# Shaping a minibinder against a Cytophagales redoxin

The target is a redoxin from Cytophagales: MRNIYILIFMVSFGFIAKSQSVEKITIDELENLMDQESNKVLIFNFWATWCKPCIKEIPAFEELNEDGMVSVHLVSIDFKNQFEKRVVPFVEDRNLNSRVFFLAEENPNNWMPRISNEWSGAIPATLFIYKEKKYFEEKEFTLDELNEYINKIRN

The starting design is an 87-residue minibinder: MRRRKLTKEEIEEILEDYRERENYGEFLDRMIEAAEEGDVEEFFDLLVDAMSPRPGEGPPYLFGHPTEEELMEDALEALKEIREEAA

This is the structural model for those sequences.
């Protein structure tokens, strides 16, 4: 009886205590993710906790990520001192399916062009990669727009 | 990549909710003091608080600034102009 409670508690604690984590990454590490070999559409969505249209579109990317043909990476570009104060609590308050990253870089001139030379620095912004081709958009997406865009990329 | 500088108009939009408060001048003085002292953490705490008191309440912009310190330094001139206009 007591041993059964201990086992059940440990299993329940493992499931309940597991929260969505935010991984700090460098631009070099992000490029490794961009270059990974995959038959999926790789999606890198750049957002910040203060960005209203970024937050508004996240549910659409989350629903899209349930499609086995895409892989969504949510990359926060919040200010450095806001990681612990805003990014971590924001992610902990949600049940996100996508991997969440915080881009730990000091100099945007050093990393933004490595995402896209055309990037003005505005967010929301999304990089799509399929079969080594890259597509970059500075816009807020609806789910319908995302589905249409992904269908174009795959076909 | 082109260095982007926050415009005075963008800073005024960020400060919109504070502009009608009795403590507006005091808030501007705190931001200016933080920037002049090189207190990056305090500056961005104030900026983010004005921009987005809650997640997702802020404007849809962020830009390829060289560093957070340089963004703070670039904003200082506009903040001083706004402060003088608020005096």
């Amino acid at each position: 009886m007591r041993n059964i409670y201990i086992l059940i508690f440990m299993v329940s604690f493992g499931f309940i205590a597991k929260s969505q984590s935010v991984e700090k990454i460098t631009i070099d590490e992000l490029e490794n993710l961009m270059d990974q070999e995959s038959n999926k559409v790789l999606i890198f969505n750049f957002w910040a906790t203060w960005c209203k249209p970024c937050i508004k579109e996240i549910p659409a990317f989350e629903e899209l990520n349930e499609d086995g043909m895409v892989s969504v990476h949510l990359v926060s570009i919040d200010f450095k001192n806001q990681f612990e104060k805003r990014v971590v609590p924001f992610v902990e308050d949600r049940n996100l399916n996508s991997r969440v990253f915080f881009l730990a870089e000091e100099n945007p001139n050093n990393w933004m062009p490595r995402i896209s030379n055309e990037w003005s620095g505005a967010i929301p912004a999304t990089l799509f990669i399929y079969k080594e081709k890259k597509y970059f958009e500075e816009k807020e997406f609806t789910l319908d727009e995302l589905n249409e865009y992904i269908n174009k990329i795959r076909n | 990549m082109r260095r982007r500088k926050l415009t005075k108009e963008e800073i005024e939009e960020i400060l919109e909710d504070y502009r009608e408060r009795e403590n507006y001048g005091e808030f501007l003085d705190r931001m200016i003091e933080a920037a002049e002292e090189g207190d990056v953490e305090e500056f961005f705490d104030l900026l983010v608080d004005a921009m987005s008191p809650r997640p997702g309440e802020g404007p849809p912009y962020l830009f390829g600034h060289p560093t957070e310190e340089e963004l703070m330094e670039d904003a200082l001139e506009a903040l001083k102009e706004i402060r003088e206009e608020a005096a």

In the starting model, binder helix 3 lies across target Trp50 and Phe79, with polar contacts to target Asn81, Gln82, Lys85 and Arg86. The following binder loop runs past target Lys52, Pro53 and Ile77, and helix 4 returns to target Phe79 and Lys80.

All structures and binding outcomes here are predictions, with no affinity measurements behind them. Each variant is built on the best design so far, called the template, and is compared with it.

## Helix 3 and the adjoining loop

The first variant combines Glu41Asp, Met51Ile and Ala75Thr, and performs about as well as the template in silico. Binder Asp41 keeps the backbone hydrogen bond to target Asn81 and also rests against it. Binder Ile51 covers target Trp50 as methionine does, while position 75 makes no lasting contact in either form. These replacements appear tolerated together, but the template stays as it is.

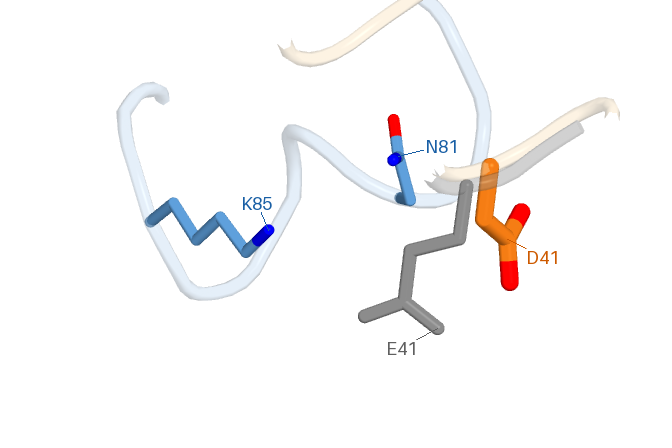
Glu41Asp near target Asn81 and Lys85, with the old side chain gray, the new one orange and target residues blue. Here and below, any dashes link polar atoms that lie close in one sampled model; some don't hold up in repeat predictions, and the text doesn't count them.

Phe44Tyr, Leu47Ala and Met51Arg together are predicted to weaken binding greatly. In the template, binder Phe44 lies against target Phe79, Leu47 grazes the same ring, and Met51 meets target Trp50. The variant cannot be placed reliably on the target. Adding a hydroxyl and a charge while trimming a leucine may spoil this hydrophobic patch, though the effects cannot be separated.

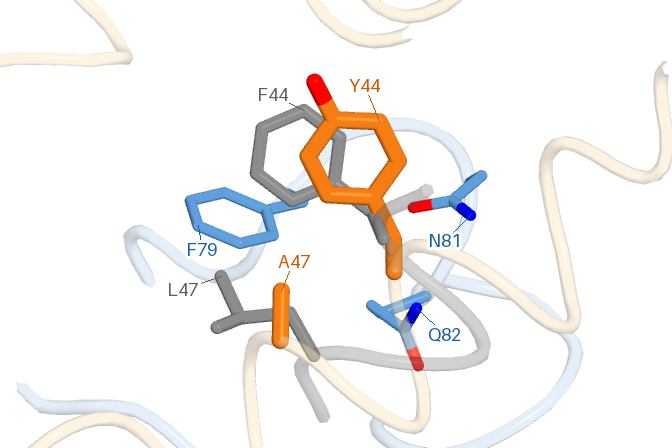
Phe44Tyr and Leu47Ala beside target Phe79, Asn81 and Gln82.

With Gly58Phe, Leu62Ser and Glu68Ala, the design underperforms badly in silico. The template's Gly58 forms backbone hydrogen bonds with target Trp50 and Lys52, its Leu62 contacts target Ile77, and its Glu68 lies along target Phe79 and Lys80, hydrogen-bonding to the lysine's backbone. No dependable binding mode emerges for the variant. Lost glycine flexibility, lost packing or the missing glutamate hydrogen bond could each contribute.

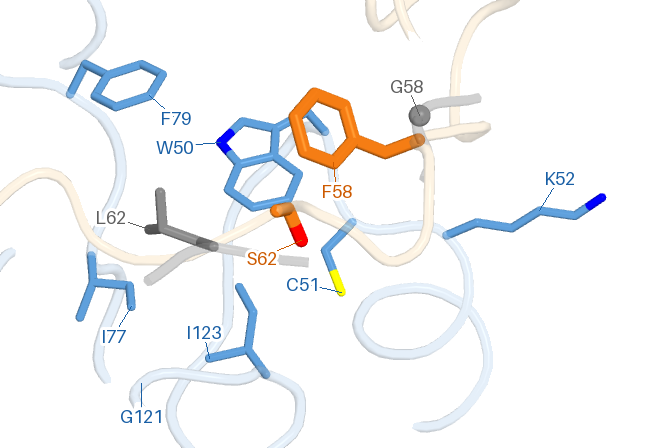
Leu62Ser and Gly58Phe, overlaid on the template's pose near target Trp50, Lys52 and Ile77.

Combining Phe44Tyr, Leu62Ile and Glu68Ser is expected to reduce affinity sharply. The original side chains meet target Phe79, Ile77 and Lys80, but the new complex is too uncertain to show what takes their place. Even modest changes, such as moving a leucine's branch point, may add up when made alongside a shortened glutamate.

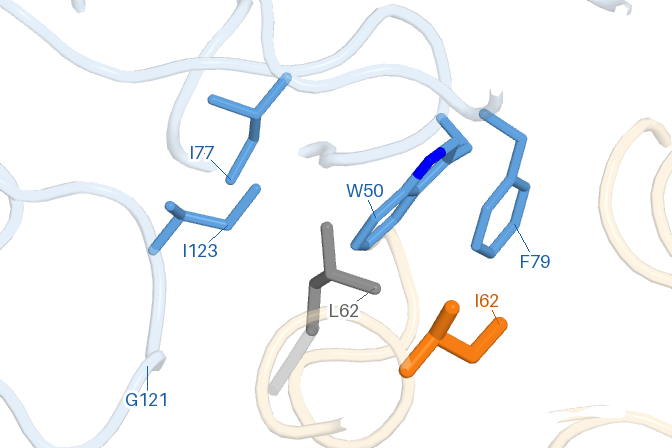
Leu62Ile, overlaid on the template's pose near target Trp50, Ile77 and Phe79.

Val48Ile alone is predicted to weaken binding. Binder Val48 nestles among target Phe79, Gln82 and Arg86, whereas the isoleucine variant has no well-defined placement. Isoleucine is just one carbon larger, so this spot probably has little room to spare.

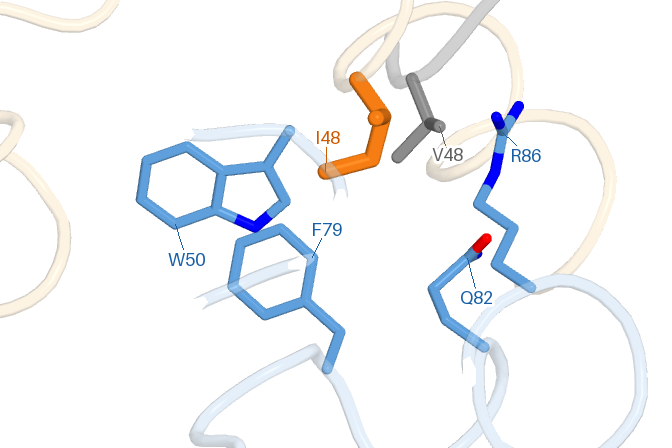
Val48Ile among target Trp50, Phe79, Gln82 and Arg86.

A variant carrying Glu41Asp, Phe44Ile and Gly64Leu outperforms the template in silico. Binder Asp41 retains the backbone hydrogen bond to target Asn81, and Ile44 reaches that asparagine as well as target Phe79. Binder Leu64 only brushes target Asn109, but neighbouring binder Phe63 now settles against target Ile77, Pro108 and Met112. Binder Met1 leaves target Trp119.

Replacing a flexible glycine may steady the loop, and isoleucine may fit the helix face better, but no single replacement can take the credit. All three pass into the new template.

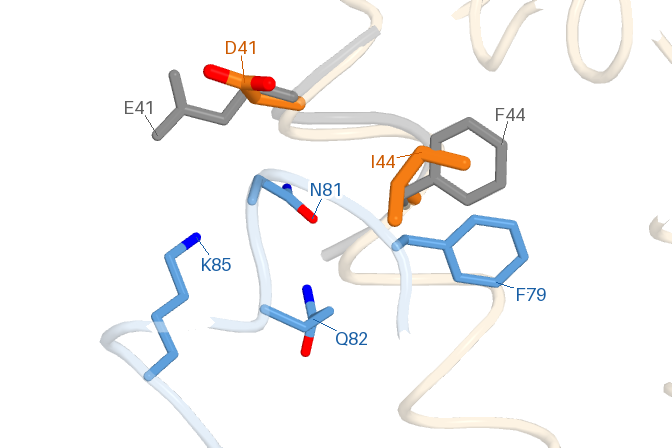
Phe44Ile and Glu41Asp beside target Phe79, Asn81, Gln82 and Lys85.

## Around target Phe79 and the edges of the site

Ile44Ser, Asp45Leu and Phe63Gln are together expected to reduce affinity greatly. The variant finds no convincing position on the target. Its hydrophobic side chains at 44 and 63 turn polar, while leucine cannot reproduce binder Asp45's hydrogen bonds to target Asn81 and Gln82 or its salt bridge to target Lys85. Any of these mismatches could matter.

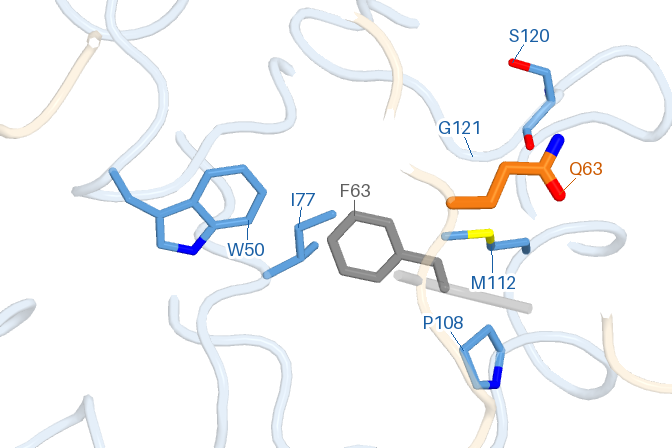
Phe63Gln, overlaid on the template's pose near target Trp50, Ile77, Pro108 and Met112.

The combination of Ile44Glu, Pro55His and Glu68Gln underperforms in silico by a wide margin. Binder Glu44 and Gln68 still meet target Phe79, but the former loses target Asn81 and the latter loses target Lys80, hydrogen bond included. Binder His55 gives up proline's faint contact with target Lys52 and Pro53. Elsewhere, binder Pro66 gains target Asn109 as binder Phe63 loses target Pro108. A charge beside an aromatic ring and a looser helix 4 are both plausible costs.

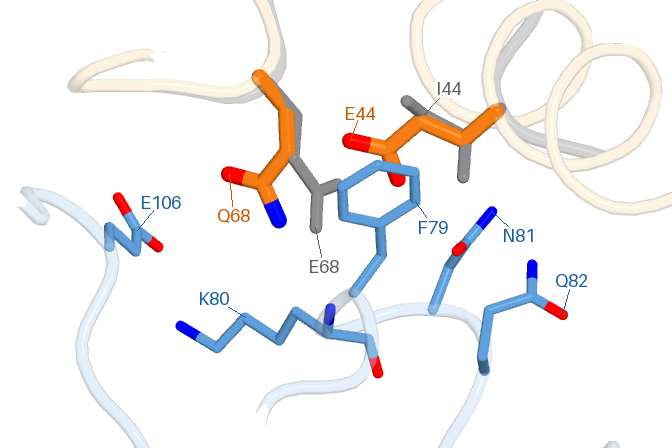
Ile44Glu and Glu68Gln near target Phe79, Lys80 and Asn81.

Pro60Ser leaves predicted binding essentially unchanged, and the template stays. Binder Pro60 rests on target Gly121 and Ala122, whereas serine sits against target Pro53. Binder Phe63 also loses its packing with target Trp50, Ile77 and Pro108. The contacts do not explain why this costs so little, a caution against reading too much into any one of them.

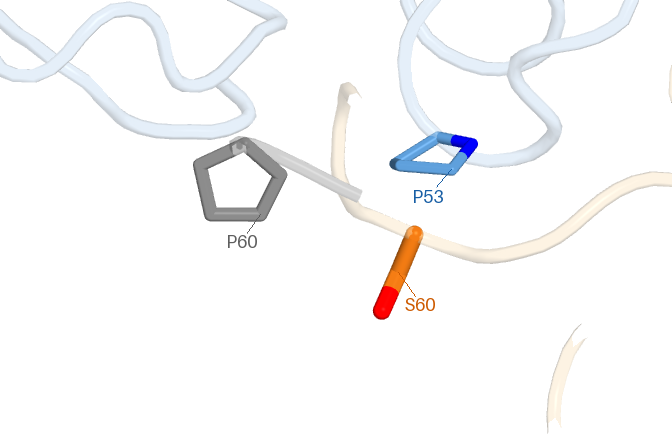
Pro60Ser beside target Pro53, with the old binder overlaid on the new pose.

Leu62Phe, Leu64Glu and Glu68Ile in combination are predicted to weaken binding severely. In the template, binder Leu62 lightly touches target Trp50 and Phe79, binder Leu64 grazes target Asn109, and binder Glu68 hydrogen-bonds to the backbone of target Lys80. The variant's placement is unreliable. An isoleucine side chain cannot make that bond, and the loop may also struggle to accommodate a new ring and a new charge.

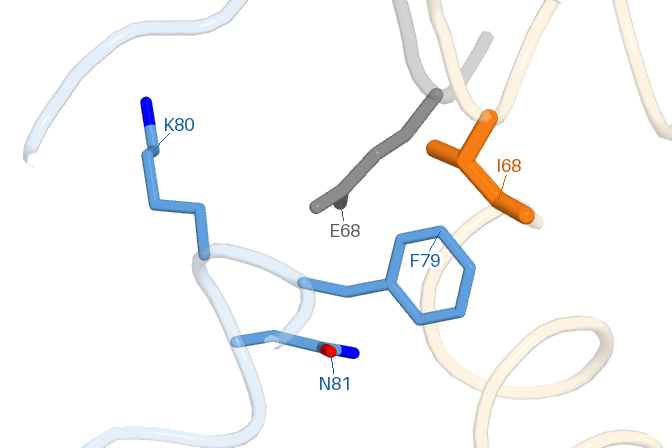
Glu68Ile beside target Phe79, Lys80 and Asn81.

On its own, Ile44Ser is expected to reduce affinity. Isoleucine presses against target Phe79 and Asn81, while the small, polar serine only skims them and target Gln82. Binder Phe63 also slips from target Ile77, Pro108 and Met112. The simplest inference is that position 44 needs some hydrophobic bulk.

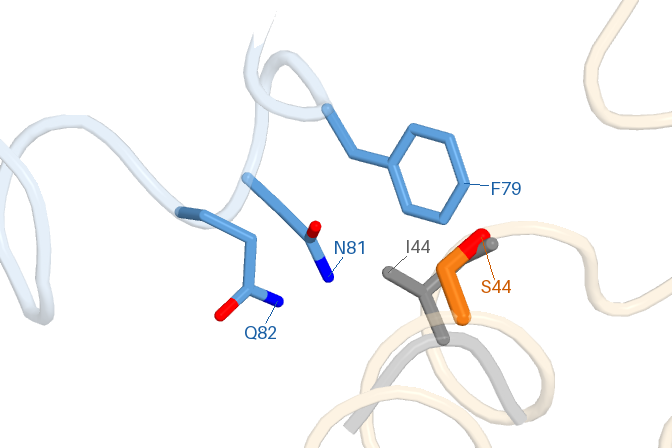
Ile44Ser beside target Phe79, Asn81 and Gln82.

## The binder's loops and the face of helix 3

Glu57Ser is predicted to strengthen binding greatly. This loop residue makes little contact in either form: glutamate brushes target Pro53 and Ile123, and serine adds only a faint touch on target Pro124. The new interactions are nearby, where binder Pro53 forms a backbone hydrogen bond to target Lys52 and binder Pro60 reaches target Ser120. A shorter, uncharged side chain may let the loop settle more snugly. This variant becomes the template.

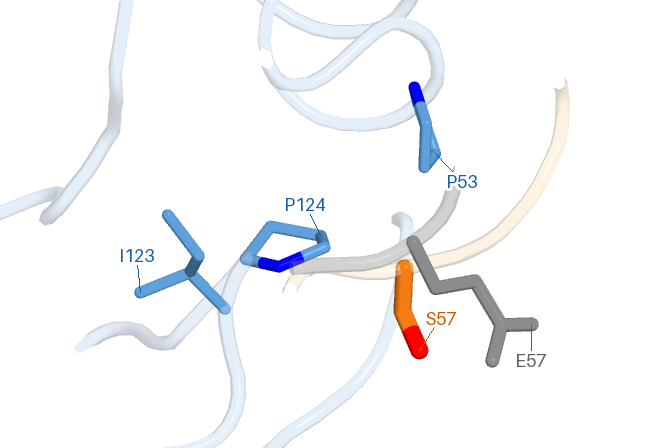
Glu57Ser near target Pro53, Ile123 and Pro124.

With Ile44Val, the design roughly matches the template in silico. Valine meets target Phe79 and Asn81 just as isoleucine does. Read beside the serine result, this suggests that the position can spare one carbon provided it remains hydrophobic. The template keeps Ile44.

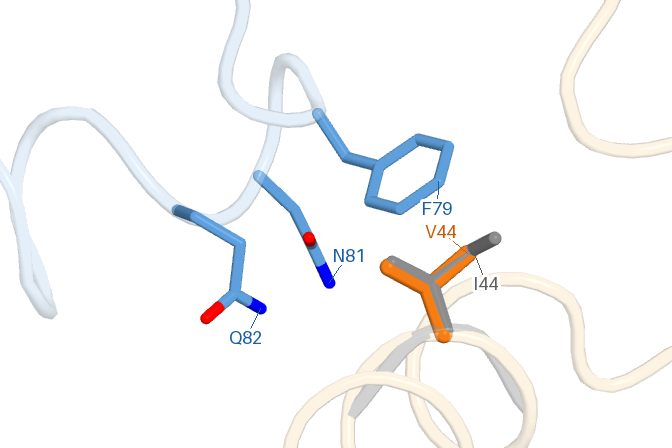
Ile44Val beside target Phe79, Asn81 and Gln82.

Glu22Pro underperforms in silico. This binder loop position has no lasting contact with the target as either residue, so the interface offers no explanation. Proline restricts the backbone and removes an amide hydrogen, which might disturb the binder's own fold.

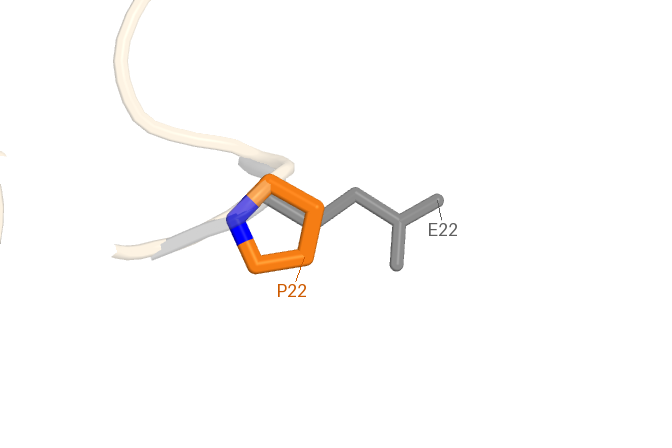
Glu22Pro, with the old binder overlaid on the new pose and no target residue close enough to draw.

## The loop beside target Trp50

Arg2Lys, Phe63Ile and Glu68Asp together are expected to reduce affinity. Binder Phe63 spans target Trp50, Ile77, Pro108 and Met112, but Ile63 meets target Phe79 instead. Binder Asp68 leaves target Phe79 and Lys80 for target Glu106, gaining a backbone hydrogen bond but bringing two negative charges close. Binder Lys2 picks up a slight contact with target Asn109.

The binder also shifts, gaining backbone hydrogen bonds with target Thr49 and Arg86 while its Leu47 and Val48 lose target Phe79 and Trp50, respectively. Poorer packing and charge repulsion could both contribute.

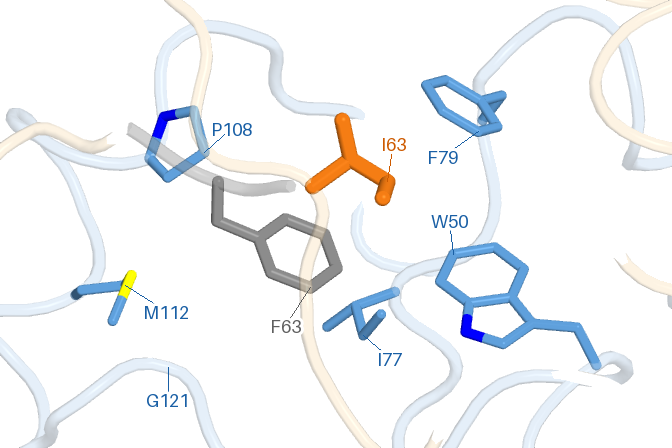
Phe63Ile in the three-replacement variant, among target Trp50, Ile77, Phe79, Pro108 and Met112.

Phe63Ile by itself is predicted to weaken binding. Isoleucine again trades the ring's four partners for target Phe79, and the binder again moves. Binder Leu64 gains target Pro108, but the loop loses its backbone hydrogen bonds to target Lys52 and Ile123, and binder Pro60 leaves target Ser120. Hydrophobic character alone seems insufficient here, as a broad, flat ring probably fits this surface better than a branched chain.

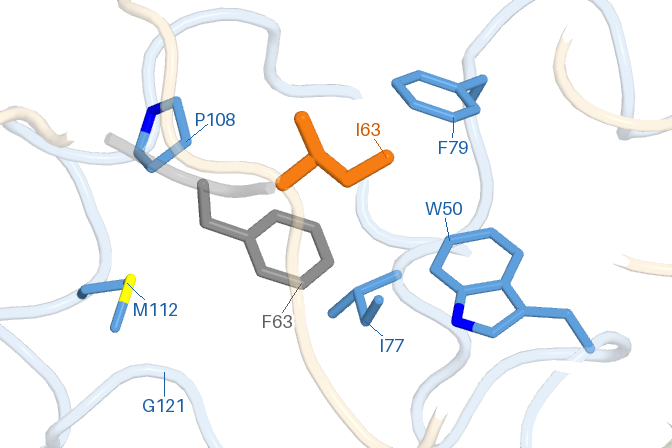
Phe63Ile alone, among target Trp50, Ile77, Phe79, Pro108 and Met112.

The Leu62Ala variant underperforms heavily in silico. Binder Leu62 rests against target Trp50, whereas alanine merely grazes target Ile123. The binder shifts, forming backbone hydrogen bonds with target Thr49, Trp50 and Arg86 while losing those with target Lys52 and Asn109. Binder Val48 also parts from target Trp50. Leucine's bulk likely helps seat the loop against the tryptophan, and the new bonds apparently do not compensate.

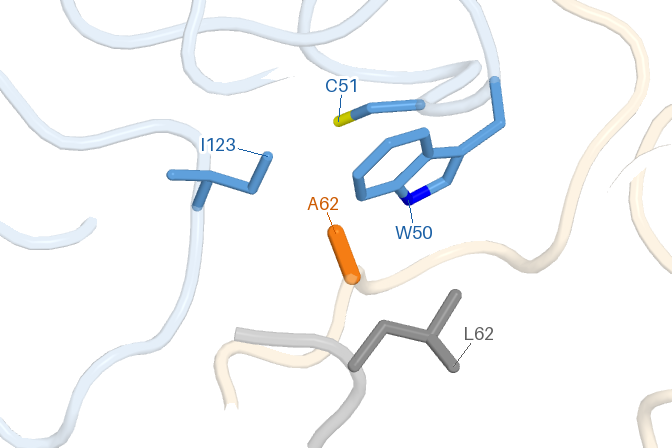
Leu62Ala near target Trp50, Cys51 and Ile123, with the old binder overlaid on the new pose.

## The whole interface

The best design carries Glu41Asp, Phe44Ile, Glu57Ser and Gly64Leu. It far outperforms the starting design in silico, and its interface is modelled with confidence.

Its sequence is: MRRRKLTKEEIEEILEDYRERENYGEFLDRMIEAAEEGDVDEFIDLLVDAMSPRPGSGPPYLFLHPTEEELMEDALEALKEIREEAA

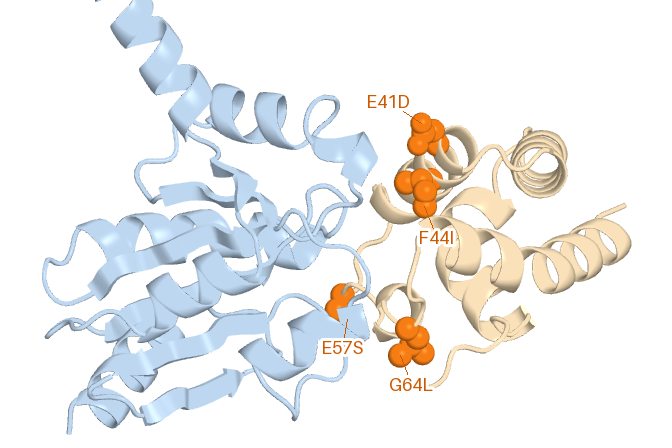
The final complex, with the target pale blue, the binder pale orange and the side chains that differ from the start as orange spheres.

The predictions favor a binder that covers target Trp50 and Phe79 with closely fitting hydrophobic side chains. On helix 3, that means isoleucine or valine at 44 and valine at 48, supported by Leu47 and Met51. In the loop, it means leucine at 62 and phenylalanine at 63, whose ring extends to target Ile77, Pro108 and Met112.

Around this core, the favored design keeps binder Asp45 facing target Asn81, Gln82 and Lys85, and binder Glu68 reaching the backbone of target Lys80. Binder Gly58 pairs with the backbone of target Ile123. These three positions are only changed in combinations, so their individual importance is less certain. At 57, a small, neutral serine is clearly preferred to glutamate.

The predictions argue against serine at 44, the larger isoleucine at 48, alanine at 62, isoleucine at 63 and proline at 22. Combinations that put charged or polar groups into the hydrophobic core also fare poorly in silico.